# A minibinder against a putative DNA packaging protein

The starting design is a 94-residue minibinder that lays its second and third helices against a mostly helical target, a putative DNA packaging protein (the sequence may cover only one domain).

Target sequence: MILSVDEVKNYLRVDYDEDDILIQDLIESAEDYLYNATGKKFTEKNKLAKRYCLALVYDWYKDKGMNIRATKNTTVSEKVKYTLQSILLQLKFCKEEDT

Starting binder sequence: QKKKQQKLQQEIRQILQQIIKVQKQQQKEEGPDPDPETQILIELFETYMKEFYDERASSMSIKNLEKLKQELKKLLKFYKKSSKGSSFFFFFFN

Predicted complex (target, then binder):
Amino acid sequence: MILSVDEVKNYLRVDYDEDDILIQDLIESAEDYLYNATGKKFTEKNKLAKRYCLALVYDWYKDKGMNIRATKNTTVSEKVKYTLQSILLQLKFCKEEDT
Amino acid sequence: QKKKQQKLQQEIRQILQQIIKVQKQQQKEEGPDPDPETQILIELFETYMKEFYDERASSMSIKNLEKLKQELKKLLKFYKKSSKGSSFFFFFFN
């Protein structure tokens, strides 16, 4: 696990528990997306992978009430989308020891 | 070879610094209640630059560094257009 629910809640300044299940699902979806795109499983030691997943979760969470992955890939802001595509190249070719 | 790799790494860091500068300028223009997206992206690029500077760039081949440089140049152009986009461009030409 790269991110915890508590870490995401602190970053998003969410101080209530009603969205914990949604946030957990978004974290898992972001980690799965990164794995499918890179072929690598990252840990919290990789700060860039952590920031990558956080950016995805933030973008999806701000549109809460939408279906997580099927629609959010089309509704991710273009700025976030292009940024993450660029970073994906770096994450894909990092050393195994940096995962 | 090593000199060429270091040159590419320096160019890439300069592009990342420019992206961060554009984003920080946009954050100032958003005022005292800025969009959290802008701060998230600034922190992401600051992490990217630090990791790239310290370790990851040294493991990439010259071919992959050139590819990364081209992708970041495109991204910088996108950010410059996006930050000066509809609001600034609209006022200037209307």

Binder helix 2 runs from target Tyr58 and Lys62, past Arg51, to Ile87 and Gln90. Helix 3 follows the target helix that carries Lys79, Thr83 and Leu89. Every structure and every effect on binding described here is a computational prediction, and none has been measured.

Each variant is made from the current lead, the best design up to that point, and compared with it. Edited residues always belong to the binder.

## The two ends of helix 2

The first variant changes proline 36, which rests on target Tyr58, to leucine. Computed binding goes up, and this becomes the current lead. Leu36 keeps Tyr58 and also reaches target Leu12, probably because the longer nonpolar side chain can span both. Nearby, binder Glu37 and Gln39 gain hydrogen bonds to target Tyr58 and Arg13, respectively.

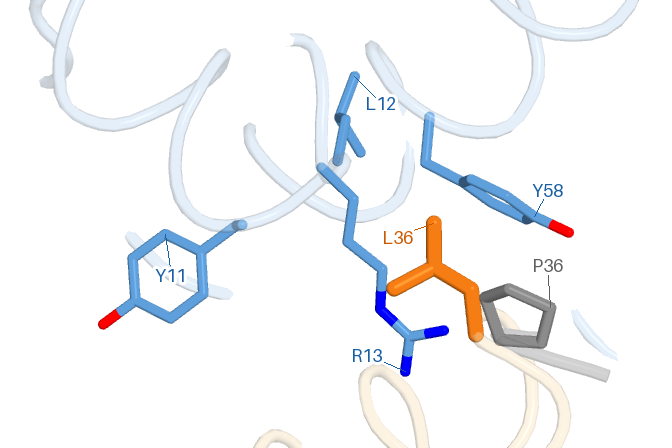
Proline 36 to leucine beside target Leu12, Arg13 and Tyr58, with the old side chain gray, the new one orange and target residues blue. These views use one predicted model apiece and draw its polar contacts as dashes; the text goes by what most predictions agree on, which may be fewer bonds.

At the other end of the helix, glutamate 51 packs against target Leu48. Changing it to leucine is expected to hurt, so the glutamate stays. Leu51 touches the same residue, and the contacts do not explain the decline.

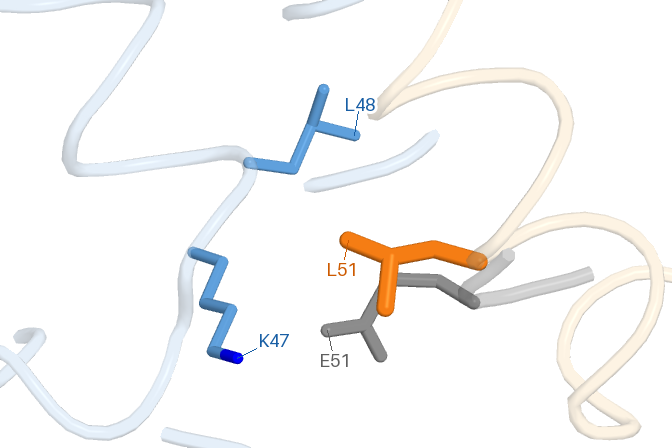
Glutamate 51 to leucine, with target Lys47 and Leu48.

## Helix 3 and the loop before helix 2

Phenylalanine 78 lies against target Glu78, Lys79 and Tyr82, and the next edit turns it into lysine. Computed binding drops sharply, and the edit is discarded. No reliable pose emerges. The ring may supply packing that a flexible, charged chain cannot, especially beside the target's own lysine.

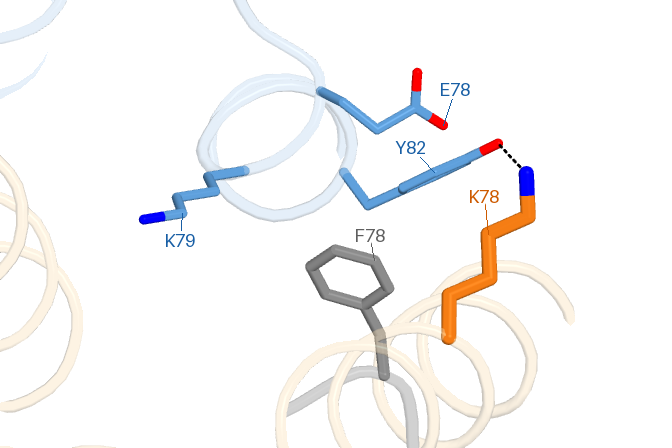
Phenylalanine 78 to lysine near target Glu78, Lys79 and Tyr82.

One turn back, leucine 75 contacts target Tyr82 and Thr83. The edit to alanine is expected to help and is carried forward. Ala75 only grazes those residues, but binder Phe45 now meets target Ile87, and binder Tyr48 hydrogen-bonds to the backbone of target Ser86. Although helix 2 gives up some other contacts, less bulk here seems to let the binder settle more favorably.

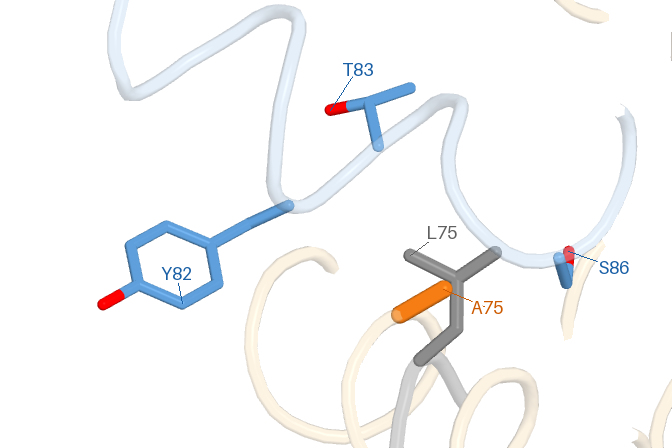
Leucine 75 to alanine, facing target Tyr82, Thr83 and Ser86.

Proline 34, in the loop before helix 2, has no consistent contact with the target. With proline 34 to aspartate, computed binding is about level, and the current lead stands. The aspartate finds no steady partner either, which probably explains the tolerance.

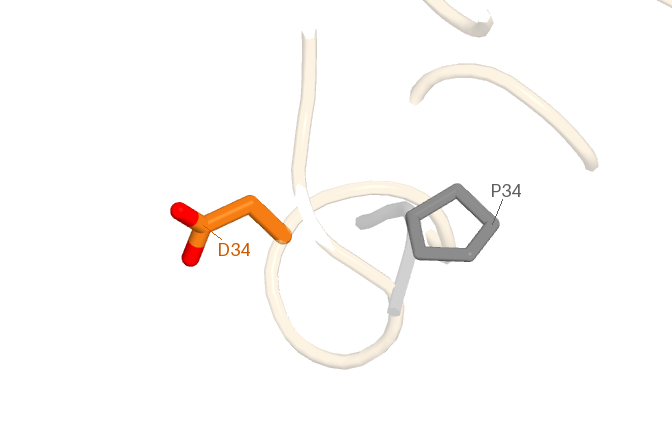
Proline 34 to aspartate, with the old binder overlaid on the new pose and no target residue near enough to draw.

The next variant combines lysine 67 to arginine, glutamate 71 to arginine and phenylalanine 78 to aspartate. Lys67 brushes target Leu89, Glu71 lies on target Gln85, Ser86 and Leu89, and Phe78 sits on target Lys79. Together the edits are expected to hurt badly, and none is kept. The complex cannot be placed with confidence. Losing the ring at 78 is a plausible contributor, given the lysine result, but the effects cannot be separated.

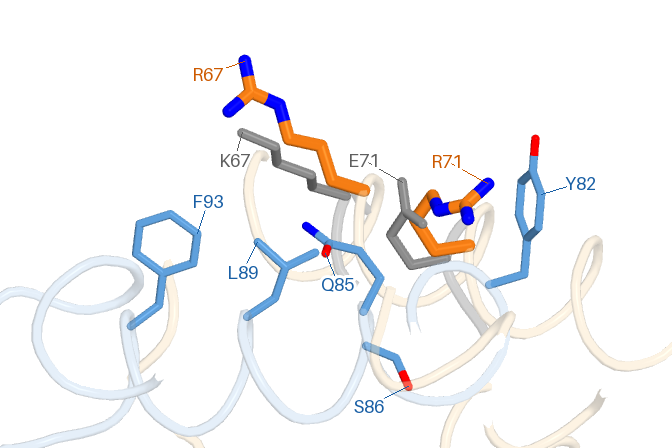
Glutamate 71 to arginine and lysine 67 to arginine, overlaid on the earlier design's pose near target Gln85, Ser86, Leu89 and Phe93.

Alanine 75, in light contact with target Tyr82 and Thr83, is next changed to aspartate. Computed binding goes down, so alanine remains. Asp75 forms a hydrogen bond to target Ser86, but binder Phe45 loses target Ile87 and binder Tyr79 loses target Thr83. The new bond may not repay the cost of confining a charge here.

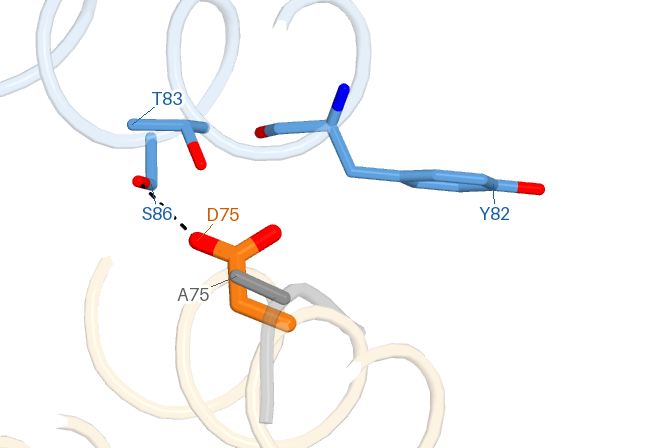
Alanine 75 to aspartate, with target Tyr82, Thr83 and Ser86.

Another variant takes glutamate 71, which packs along target Gln85, Ser86 and Leu89, to glycine. The result is a steep fall in computed binding, and Glu71 is retained. The pose becomes uncertain. Glycine offers no side chain for packing and tends to destabilize helices, and either effect could matter.

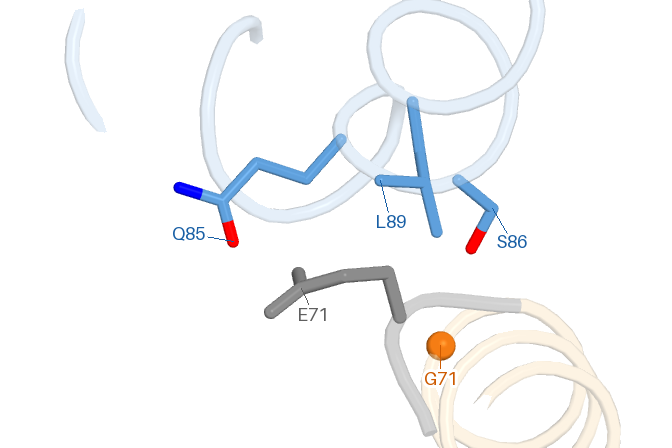
Glutamate 71 to glycine opposite target Gln85, Ser86 and Leu89.

## Contacts across both helices

Leucine 36 to methionine, leucine 68 to tryptophan and tyrosine 79 to alanine are made together. The old residues touch target Leu12 and Tyr58, Ser86, and Thr83, respectively. This combination is expected to hurt severely and is set aside. It yields no dependable pose. Crowding by tryptophan or loss of the tyrosine ring could be responsible, but no edit is tested alone.

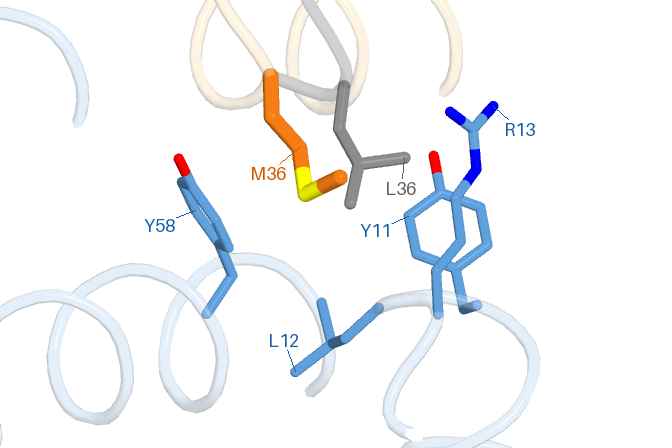
Leucine 36 to methionine among target Tyr11, Leu12, Arg13 and Tyr58.

Glutamate 37 packs on target Tyr58 and forms salt bridges with target Lys62 and Lys79. Changing it to alanine lowers computed binding, leaving the current lead in place. Ala37 still touches Tyr58, so the missing charge pairing is the likely cause.

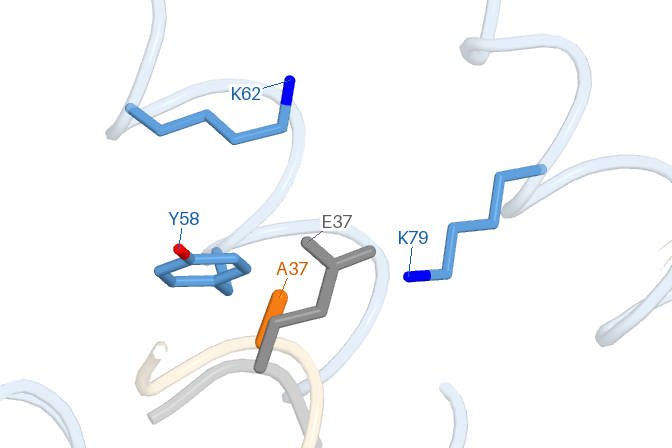
Glutamate 37 to alanine, with target Tyr58, Lys62 and Lys79.

In the middle of helix 2, leucine 44 sits against target Arg51 and Ile87. With leucine 44 to phenylalanine, computed binding goes far down, and the edit is rejected. There is no trustworthy pose to inspect, but a rigid ring may be too large for the space between these target helices.

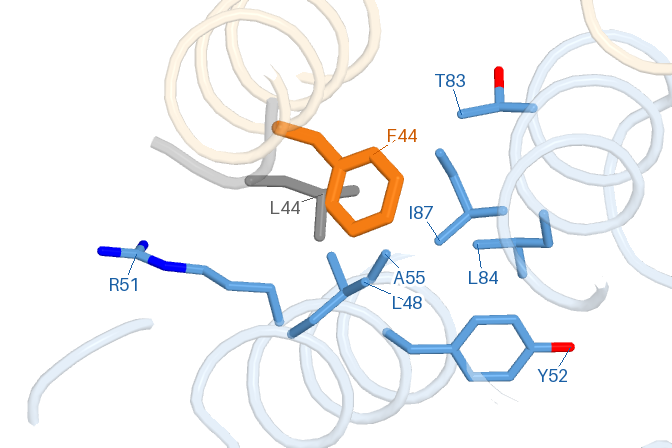
Leucine 44 to phenylalanine, surrounded by target Leu48, Arg51, Tyr52, Ala55, Leu84 and Ile87.

Glutamate 37, which bridges target Lys62 and Lys79, is then changed to aspartate. The swap is expected to hurt and is not adopted. Asp37 keeps the Lys62 salt bridge and hydrogen-bonds to target Tyr58, but no longer pairs with Lys79. Taken with the alanine result, this suggests that both charge and reach matter.

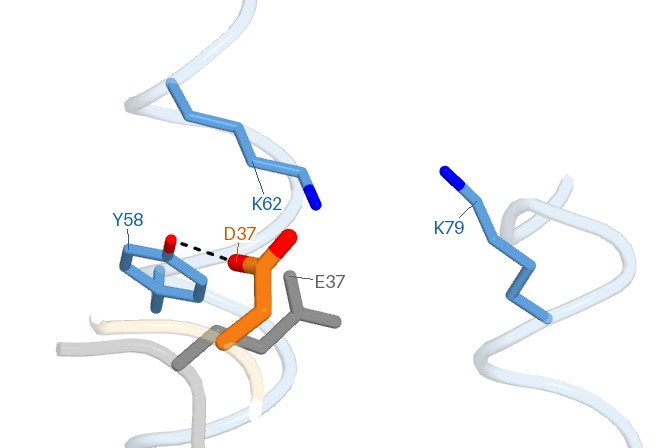
Glutamate 37 to aspartate beside target Tyr58, Lys62 and Lys79.

## Around target Ser86 and Gln90

Leucine 72 on helix 3 rests against target Ser86. When it is changed to alanine, computed binding rises substantially, making this the current lead. Ala72 hardly reaches Ser86, while binder Leu44 gains target Tyr52 and Leu84. As at position 75, trimming helix 3 appears to let helix 2 seat more fully, even though binder Glu37 ends up near the like-charged target Asp59.

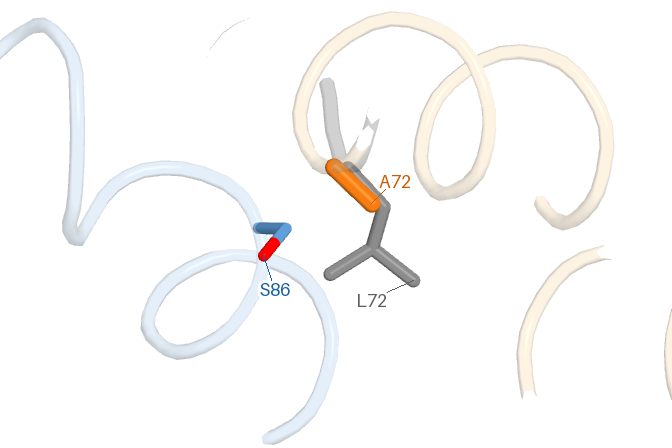
Leucine 72 to alanine next to target Ser86.

The following variant brings together tyrosine 48 to glutamine, arginine 56 to aspartate and lysine 67 to methionine. Tyr48 packs on target Leu48, Ser86, Ile87 and Gln90 and hydrogen-bonds to the Ser86 backbone. Arg56 skims target Cys94, Glu97 and Asp98, and Lys67 lies on target Leu89.

The set is expected to help, and all of it is carried forward. Gln48 keeps the backbone bond and adds hydrogen bonds with target Ser86 and Gln90. Met67 covers target Leu89 and Phe93, while Asp56 only grazes target Lys95. An amide suits the polar pair and methionine the nonpolar one, but the gain cannot be assigned to any one edit.

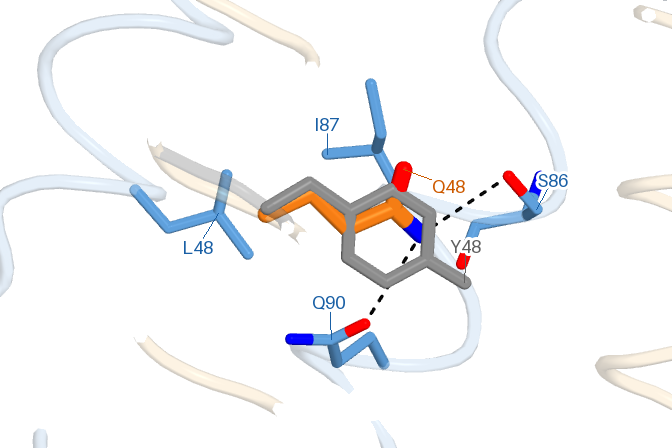
Tyrosine 48 to glutamine, with target Leu48, Ser86, Ile87 and Gln90.

## From target Tyr58 to Phe93

Isoleucine 40 contacts target Ala55 and Tyr58. Changing it to leucine makes little difference to computed binding, so isoleucine stays. Leu40 holds Tyr58 but not Ala55, and binder Leu44 slips off target Tyr52. A similarly sized nonpolar residue seems adequate here.

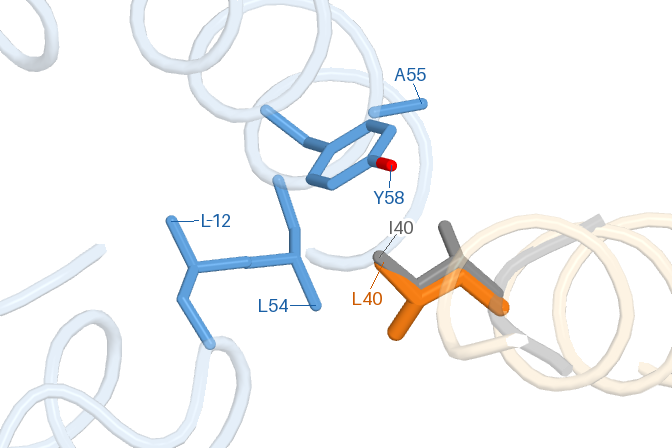
Isoleucine 40 to leucine near target Leu12, Ala55 and Tyr58.

Asparagine 64, on helix 3, packs against target Phe93 and is changed to arginine. Computed binding goes down heavily, and the edit is dropped. Arg64 still meets Phe93, but the binder shifts. Its Glu37 loses the salt bridge to target Lys79, and its Glu43 and Leu44 lose packing on target Arg51 and Tyr52. The long, charged side chain may fit only by displacing the rest of the interface.

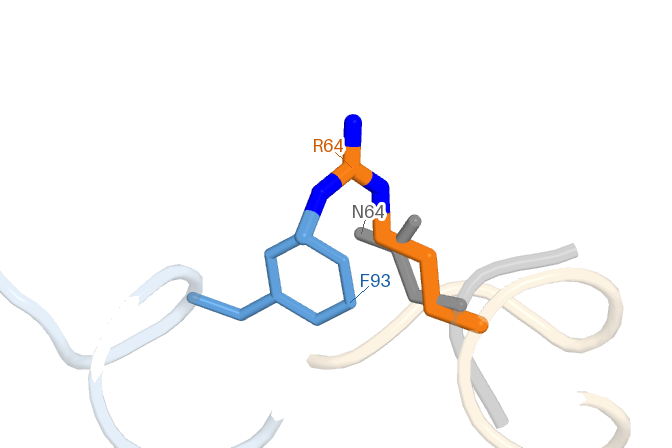
Asparagine 64 to arginine beside target Phe93.

Methionine 67 spans target Leu89 and Phe93. The edit to isoleucine is expected to be roughly neutral, and the current lead is unchanged. Ile67 makes only glancing contact with Leu89, which suggests that methionine's extra reach is not essential.

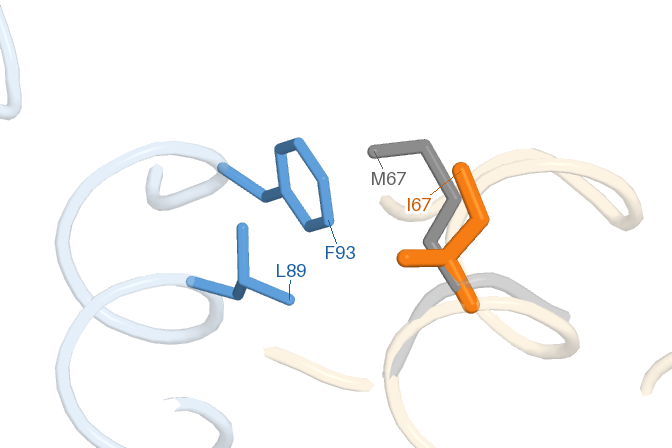
Methionine 67 to isoleucine, with target Leu89 and Phe93.

Phenylalanine 45 lies on target Leu84 and Ile87. Replacing it with arginine is expected to hurt, so the ring is kept. Arg45 instead touches target Thr83 and hydrogen-bonds to target Ser86 and the Tyr82 backbone, while binder Leu44 loses target Tyr52 and Leu84. These polar bonds probably cannot make up for the lost nonpolar packing.

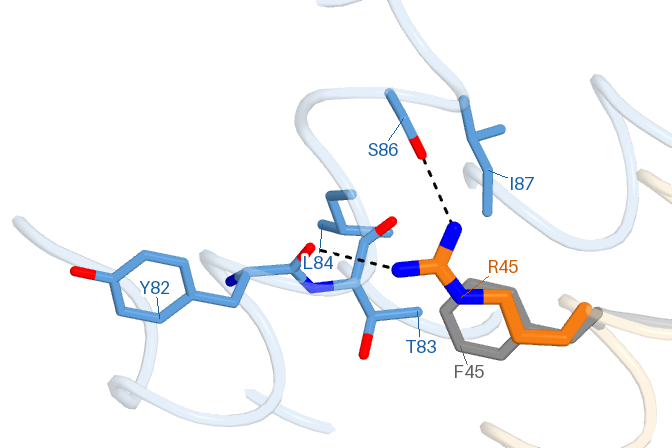
Phenylalanine 45 to arginine among target Tyr82, Thr83, Leu84, Ser86 and Ile87.

## The final interface

The best design carries proline 36 to leucine, tyrosine 48 to glutamine, arginine 56 to aspartate, lysine 67 to methionine, leucine 72 to alanine and leucine 75 to alanine. Its computed binding is far above that of the start, and its interface is predicted with confidence.

Final binder sequence: QKKKQQKLQQEIRQILQQIIKVQKQQQKEEGPDPDLETQILIELFETQMKEFYDEDASSMSIKNLEMLKQEAKKALKFYKKSSKGSSFFFFFFN

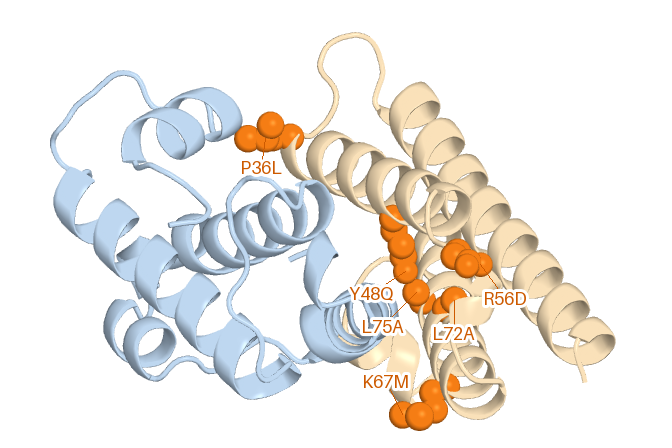
The whole final complex, with the target pale blue, the binder pale orange and side chains that differ from the start as orange spheres.

## What the target wants

The predictions favor a nonpolar face on binder helix 2: leucine at 36 over target Leu12 and Tyr58, isoleucine or leucine at 40, leucine at 44 against target Tyr52, Leu84 and Ile87, and phenylalanine at 45. Polar contacts flank this face. Position 37 does best with a glutamate that reaches target Lys62 and Lys79, and binder Glu43 pairs with target Arg51. Glutamate is preferred to leucine at 51. Glutamine at 48 complements target Ser86 and Gln90, though it was tried only alongside other edits.

On helix 3, the predictions favor small alanines at 72 and 75, while retaining Asn64, Glu71 and Phe78 against the target. Position 67 accepts methionine or isoleucine. They argue against an aromatic ring at 44, arginine at 45 or 64, glycine at 71, aspartate at 75 and lysine at 78. Here, leaving room for helix 2 to pack appears more valuable than adding a hydrogen bond that disturbs it.